Shaping a minibinder for a nuclear transport factor 2 family protein

A tryptophan sits on a strand of this target, a nuclear transport factor 2 family protein from Roseobacteraceae, offering a broad aromatic ring for a binder to lean on. The effects described here are computed rather than measured: each structure is a prediction, judged where the two proteins meet.

Target sequence: MQTPSQLHQSGLEFLRAYNQCFYDKDLVALKGLYSSTSFTVFWDNHPNCDSNTLDDHFEKLSTFFSKGKLTESGSVEPLLIEELQTRASSGMLLVTAILRYQSAPIPGVRSSFVLVEEDGRWKALHIHHSFDPNEPA

Starting binder, 70 residues: LRKVSPKVRKYAAKALRLQSFMMGFPSLIYNASGRDYLRRFVKRVARYRGEELTDEEVEEAIEFMLEFYE

Folding the sequences together gives this model.
Amino acid sequence: MQTPSQLHQSGLEFLRAYNQCFYDKDLVALKGLYSSTSFTVFWDNHPNCDSNTLDDHFEKLSTFFSKGKLTESGSVEPLLIEELQTRASSGMLLVTAILRYQSAPIPGVRSSFVLVEEDGRWKALHIHHSFDPNEPA
Amino acid sequence: LRKVSPKVRKYAAKALRLQSFMMGFPSLIYNASGRDYLRRFVKRVARYRGEELTDEEVEEAIEFMLEFYE
Repeated sequence: MQTPSQLHQSGLEFLRAYNQCFYDKDLVALKGLYSSTSFTVFWDNHPNCDSNTLDDHFEKLSTFFSKGKLTESGSVEPLLIEELQTRASSGMLLVTAILRYQSAPIPGVRSSFVLVEEDGRWKALHIHHSFDPNEPA
Repeated sequence: LRKVSPKVRKYAAKALRLQSFMMGFPSLIYNASGRDYLRRFVKRVARYRGEELTDEEVEEAIEFMLEFYE
């Protein structure tokens, strides 16, 4: 059982890997961060952005990474991780943070990750992202 | 890329950047209700900076984002 400090480090390492996969557009590495047994993601912008399976999520990711040239510098950039919090119970690790683009830091994204331990690693089975409604754009 | 005013370009680019993390852009831009959301979103981005986009400017922003994405 990890100590609070070890849980915090585990959450930080997960988020850094998650952000790096988006920066690199590395679908293989990103898939390795997700639970193989079940997965859901909610995006607080439109129901069409939600996924109830890994296959649906990765179809959207594959399309996103292969199309849409966001080539103006920093349009897909590593996110700053702020206010990281972790809480563990019953084999799950809840990781919450405010994620921010350095080049457009406001509004921040309030993110929650439910991680489970699979094959000795913490993997996400649920993710929720939303823009902070109280921050200006 | 289509030619738009500096104002429209500014807010279209900011909106597109913010939505890129959300990974919903293909699911939004090619869907009528998703496109309505993007119209409201780009207006919100401008309003937080003290500017109002006209309906024409909003449509120009949406088309700019689509063209830039494709």

That tryptophan is Trp43, and the starting binder meets it with the loop after its first helix. Each mutant below changes the binder and is compared with the parent, the best design so far.

Problem: What happens on changing arginine 17 to leucine in helix 1 and asparagine 31 to aspartate in a loop?

Solution: The pair is predicted to improve binding and is kept. Arg17 lies against target Ser75, whereas Leu17 meets Glu77 and Tyr101, whose ring plausibly suits a nonpolar neighbour. Asp31 preserves the hydrogen bond to target Asn48. Neither change can be credited alone.

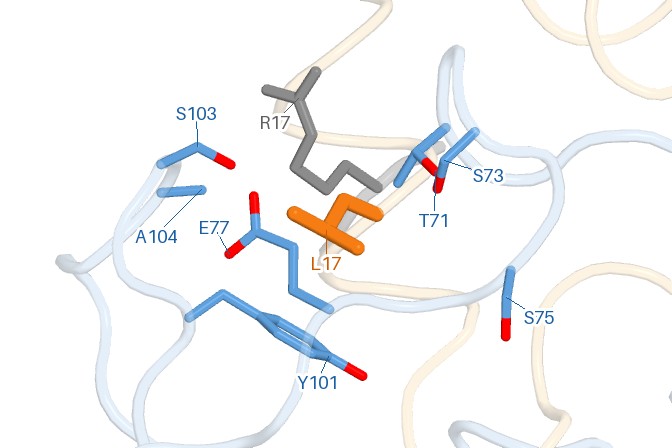
Arginine 17 to leucine near target Ser75, Glu77 and Tyr101, with the old side chain gray, the new orange and target residues blue. Dashes in these pictures mark polar contacts in a single prediction; only those that persist from model to model count as bonds in the text.

Problem: How does methionine 22 to histidine fare, in the loop after helix 1?

Solution: It brings a predicted loss, so the parent stays. Met22 rests against target Tyr18 and His129. His22 touches Trp43, Val109 and His129 and hydrogen-bonds to Trp43 through its backbone, but binder Phe21 loses Trp43 and Val109. The new ring may compete with its neighbour for room.

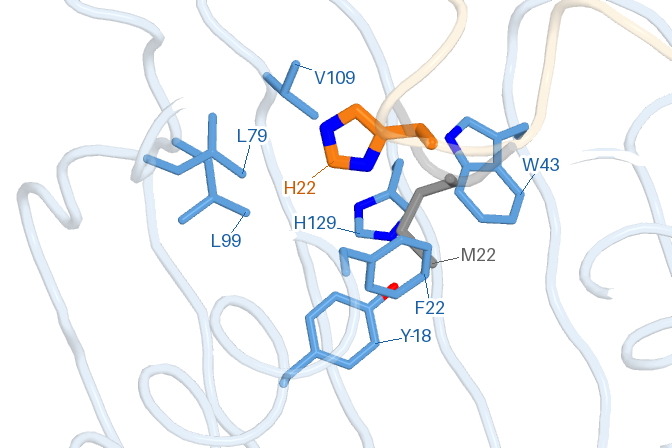
Methionine 22 to histidine among target Tyr18, Trp43, Val109 and His129.

Problem: What about serine 33 to asparagine in helix 3?

Solution: Predicted binding is about the same, and serine stays. Its hydrogen bond to target His46 gives way to a glancing contact, and the binder loses hydrogen bonds to Asn48. New packing elsewhere, including binder Phe41 against target Pro107, may compensate.

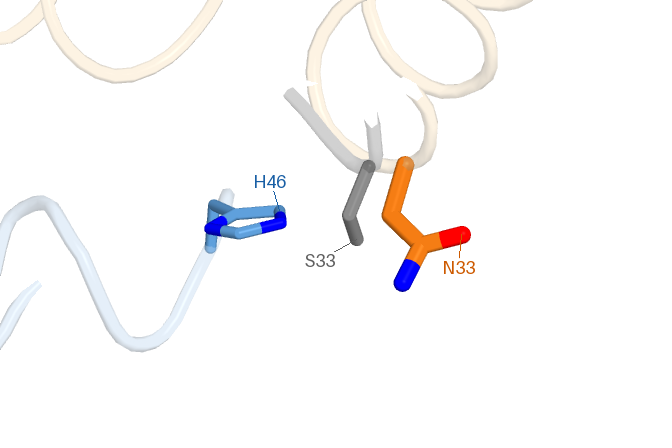
Serine 33 to asparagine beside target His46.

Problem: Further along helix 3, what does phenylalanine 41 to asparagine do?

Solution: It is predicted to impair binding greatly and is dropped. Phe41 lies against target Phe131, while the mutant cannot be placed reliably. A small polar amide is probably a poor substitute for contact between aromatic rings.

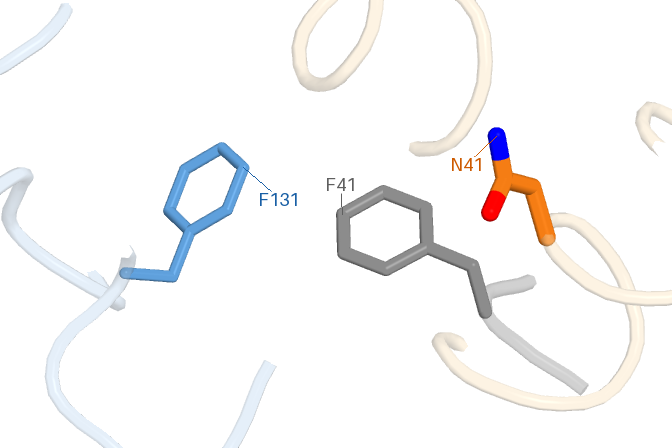
Phenylalanine 41 to asparagine beside target Phe131.

Problem: Back in the first loop, what follows from methionine 23 to glycine?

Solution: A predicted gain makes this the new parent. Met23 contacts target His57, Lys60, Leu61 and Phe64, whereas Gly23 only grazes Phe22, Lys60 and Phe64. However, binder Pro26 now reaches target Thr63, and binder Ser27 reaches target Cys49. A smaller, more flexible loop residue may let helix 2 settle closer.

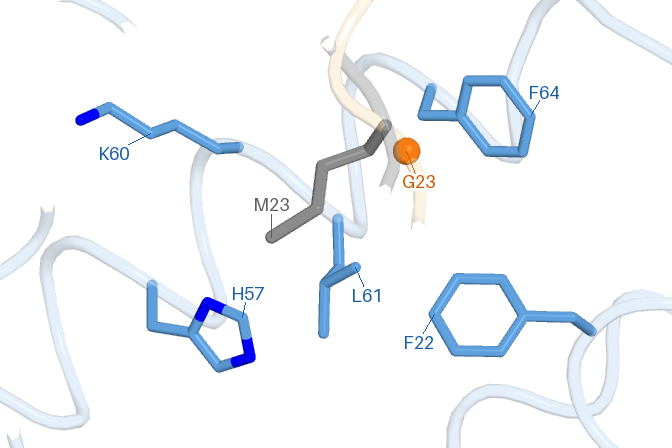
Methionine 23 to glycine near target His57, Lys60, Leu61 and Phe64.

Problem: What is the effect of glycine 34 to asparagine in helix 3?

Solution: The predicted loss is large, so glycine remains. Gly34 only brushes target His46 and Asn48, yet with asparagine no dependable binding arrangement emerges. The helix may pass too close to the target to fit a side chain here.

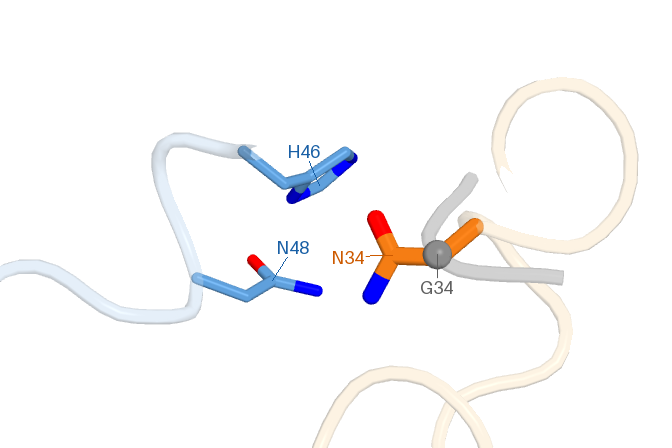
Glycine 34 to asparagine, overlaid on the parent's pose, near target His46 and Asn48.

Problem: How do phenylalanine 21 to tyrosine in the first loop and arginine 44 to lysine in helix 3 fare together?

Solution: They leave predicted binding essentially level, and neither is kept. Tyr21 retains the phenylalanine's largely hydrophobic surroundings, target Trp43, Leu79, Leu99, Tyr101, Val109 and His129, and adds a hydrogen bond to Ser111. Arg44 skims the target, and Lys44 makes no lasting contact. Packing lost by binder Leu17 and Leu18 may offset the new bond.

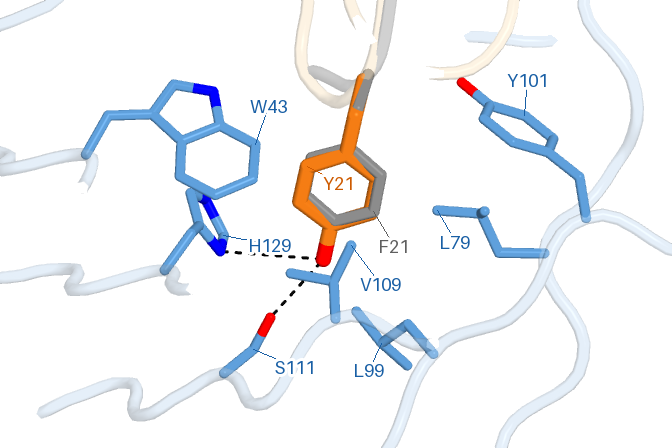
Phenylalanine 21 to tyrosine among target Trp43, Tyr101, Ser111 and His129.

Problem: What does serine 20 to threonine do at the end of helix 1?

Solution: It is predicted to impair binding sharply, and the parent stands. Either residue touches target Phe64, but with threonine the binder shifts, losing its Gln19 hydrogen bond to target Asn45 and its packing against target Glu77 and Thr63. The extra methyl group seems to crowd a tight spot.

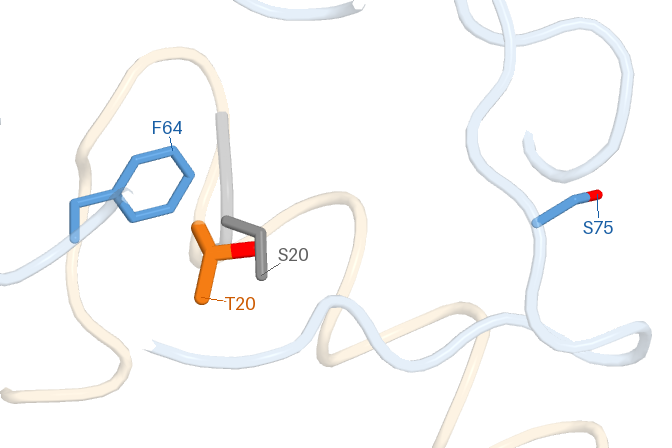
Serine 20 to threonine near target Phe64 and Ser75.

Problem: Returning to the first loop, what about methionine 22 to glycine?

Solution: This change is predicted to improve binding and carries forward. The methionine's packing against target Tyr18, Phe22, Phe113 and His129 gives way to faint contacts, while the backbone of binder Phe21 gains a hydrogen bond to target Trp43. As the histidine mutant also suggests, bulk here may hinder Phe21.

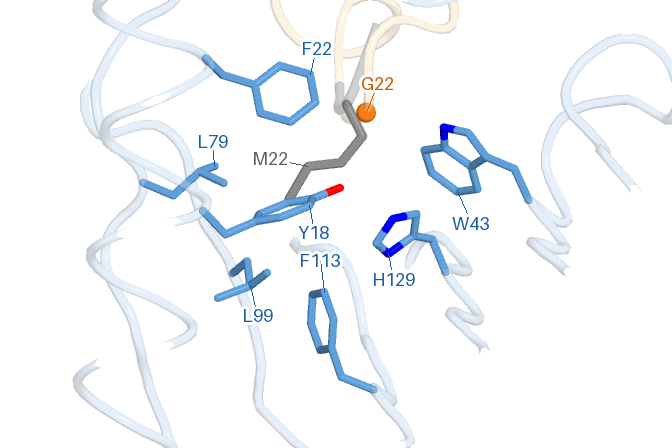
Methionine 22 to glycine among target Tyr18, Phe22, Trp43 and His129.

Problem: What comes of serine 27 to glutamate with leucine 28 to tyrosine, both in helix 2?

Solution: The result is a large predicted loss, and both are discarded. In the parent, Ser27 contacts target Asn48 and Cys49, and Leu28 sits against His46 and Cys49. The mutant's position on the target is uncertain. Larger side chains may not fit, though either change could be responsible.

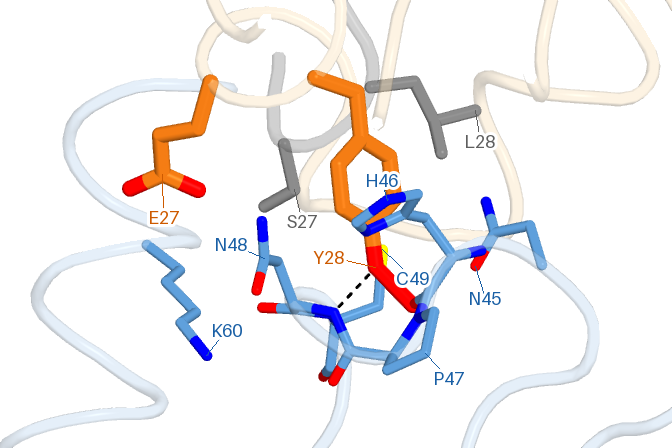
Serine 27 to glutamate and leucine 28 to tyrosine near target His46, Asn48 and Cys49.

Problem: How does phenylalanine 68 to leucine play out in helix 4?

Solution: Predicted binding improves, and the mutant becomes the parent. Phe68 touches target Leu70 and Thr71, while Leu68 meets Lys69, Thr71 and Glu72. Binder Arg9, Leu16 and Leu17 also gain contacts along this stretch, so the smaller side chain may make room for helix 1.

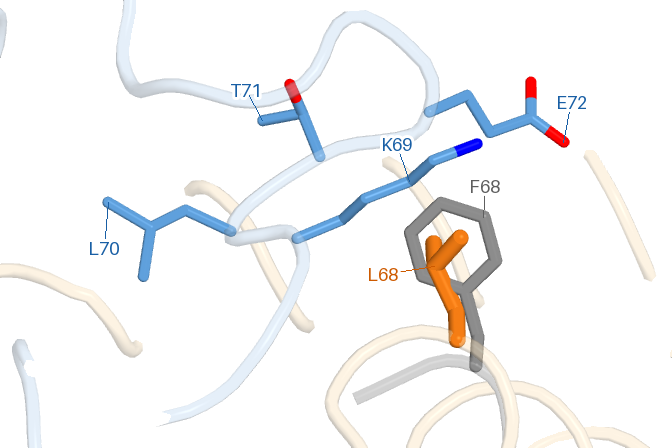
Phenylalanine 68 to leucine beside target Lys69, Leu70, Thr71 and Glu72.

Problem: What happens with leucine 28 to arginine in helix 2?

Solution: A steep predicted loss leaves leucine in place. Arg28 keeps the contacts with target His46 and Cys49 and adds a hydrogen bond to the Trp43 backbone, but binder Gln19 loses its hold on target Asn45 and Phe131. Accommodating a long, charged side chain may disturb the surrounding interface.

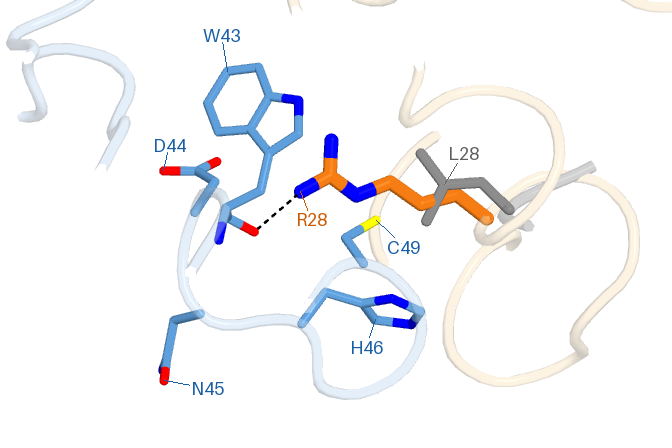
Leucine 28 to arginine near target Trp43, His46 and Cys49.

Problem: What does arginine 44 to glutamate do in helix 3?

Solution: It yields a predicted gain and is kept. In this parent, Arg44 hydrogen-bonds to the backbone of target Asp132, whereas Glu44 hardly reaches Ala137. Binder Leu18 and Tyr37 gain packing, and binder Lys14 moves its hydrogen bond from the backbone of target Ser103 to that of Ile106. Other contacts disappear, leaving no clear explanation.

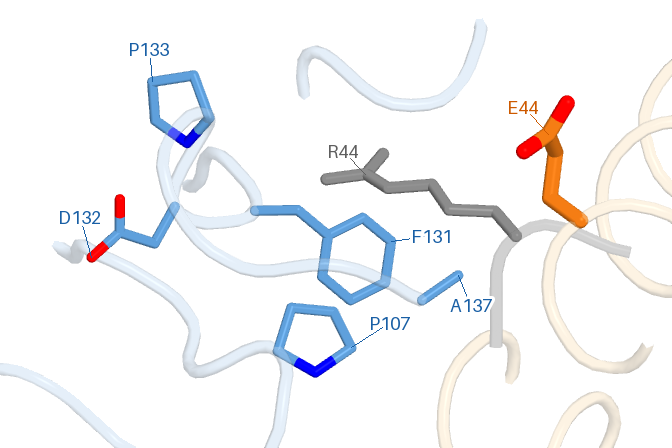
Arginine 44 to glutamate near target Asp132 and Ala137.

Problem: What about glycine 34 to histidine in helix 3 with tyrosine 69 to glutamate in helix 4?

Solution: Together they are predicted to impair binding severely, and neither survives. No convincing complex forms in the prediction. The parent's Tyr69 rests against target Phe64, Lys67 and Leu70 and hydrogen-bonds to the backbone of Thr63 and Phe64, a role glutamate seems unlikely to fill. His34 could also crowd target His46, as Asn34 may, so the blame cannot be assigned.

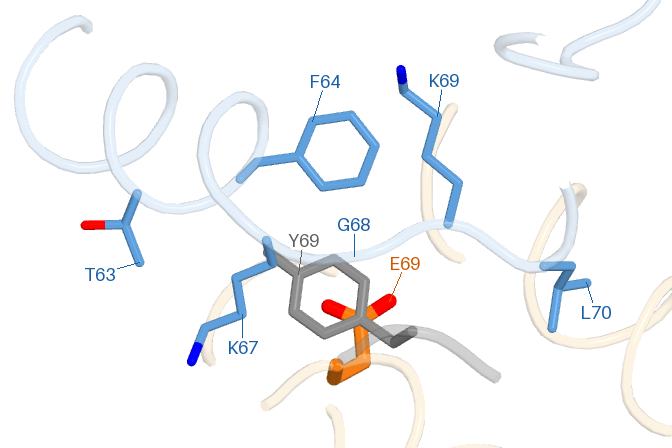
Tyrosine 69 to glutamate near target Thr63, Phe64, Lys67 and Leu70.

Problem: How does serine 20 to tyrosine fare in helix 1?

Solution: Predicted binding falls a long way, and serine is retained. Ser20 fits against target Phe64, but the mutant finds no reliable placement. Like the threonine result, this suggests limited space.

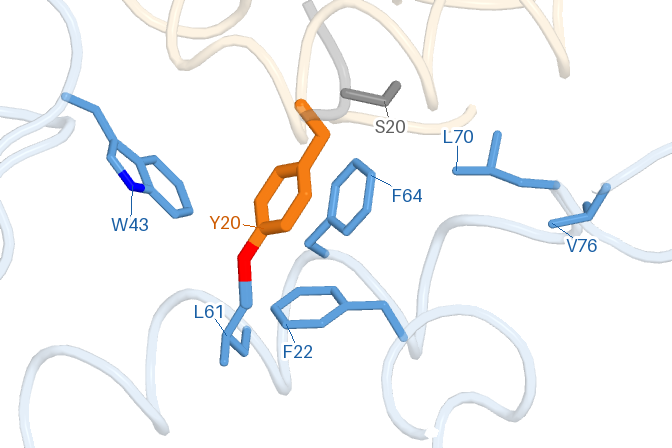
Serine 20 to tyrosine among target Trp43, Leu61, Phe64 and Leu70.

Problem: What follows from leucine 28 to glutamine in helix 2?

Solution: The mutant shows a large predicted loss and is set aside. Gln28 trades leucine's packing against target His46 and Cys49 for hydrogen bonds to His46 and the Asn45 backbone. As with arginine, binder Gln19 loses its bond to target Asn45. This position appears to suit a compact nonpolar side chain.

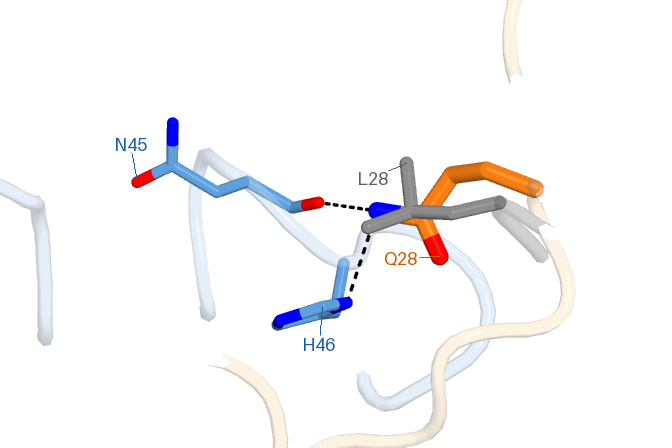
Leucine 28 to glutamine near target Asn45 and His46, with the parent overlaid on the new pose.

Problem: What is the effect of tyrosine 30 to alanine in helix 2?

Solution: It is predicted to impair binding, so tyrosine stays. Tyr30 only grazes target Lys67, and Ala30 has no persistent contact. Binder Ser27 shifts its packing from target Asn48 to Cys49, which binder Leu28 releases. The ring may therefore help position the helix.

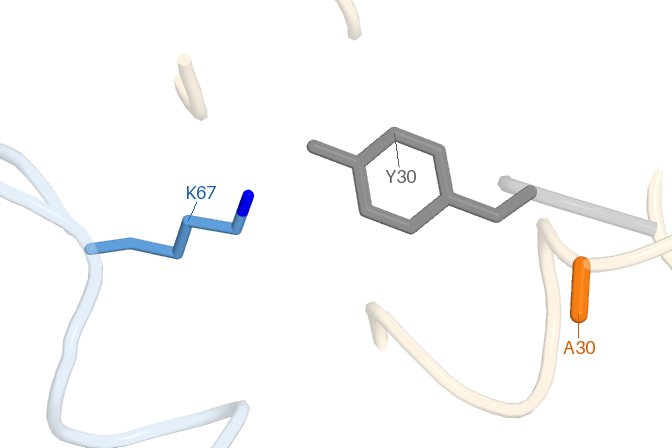
Tyrosine 30 to alanine beside target Lys67.

The best design carries Leu17, Gly22, Gly23, Asp31, Glu44 and Leu68, for a large predicted gain over the start and a confidently modelled interface.

Final sequence: LRKVSPKVRKYAAKALLLQSFGGGFPSLIYDASGRDYLRRFVKEVARYRGEELTDEEVEEAIEFMLELYE

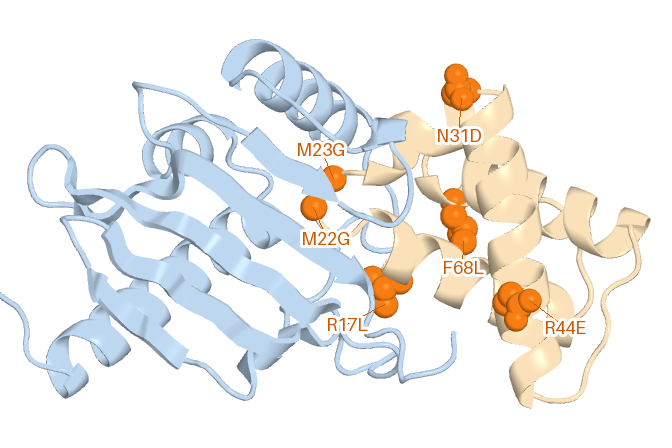
The final complex, with the target pale blue, the binder pale orange and side chains that differ from the start as orange spheres.

The predictions favor a binder with an aromatic ring at position 21, seated among target Trp43 and its hydrophobic neighbours and followed by glycines at 22 and 23. Around that centre, they favor binder Leu28 against target His46 and Cys49, and binder Phe41 against target Phe131. Leucine is preferred at 68 and, for unclear reasons, glutamate at 44. The modelled interface also features binder Tyr69 against target Phe64, Leu17 against Tyr101, and Gln19 hydrogen-bonded to Asn45, though none is tested alone. The changes to avoid are enlarging Ser20 or Gly34, placing histidine at 22, removing the ring at 30 or 41, and making position 28 polar, even when that adds hydrogen bonds.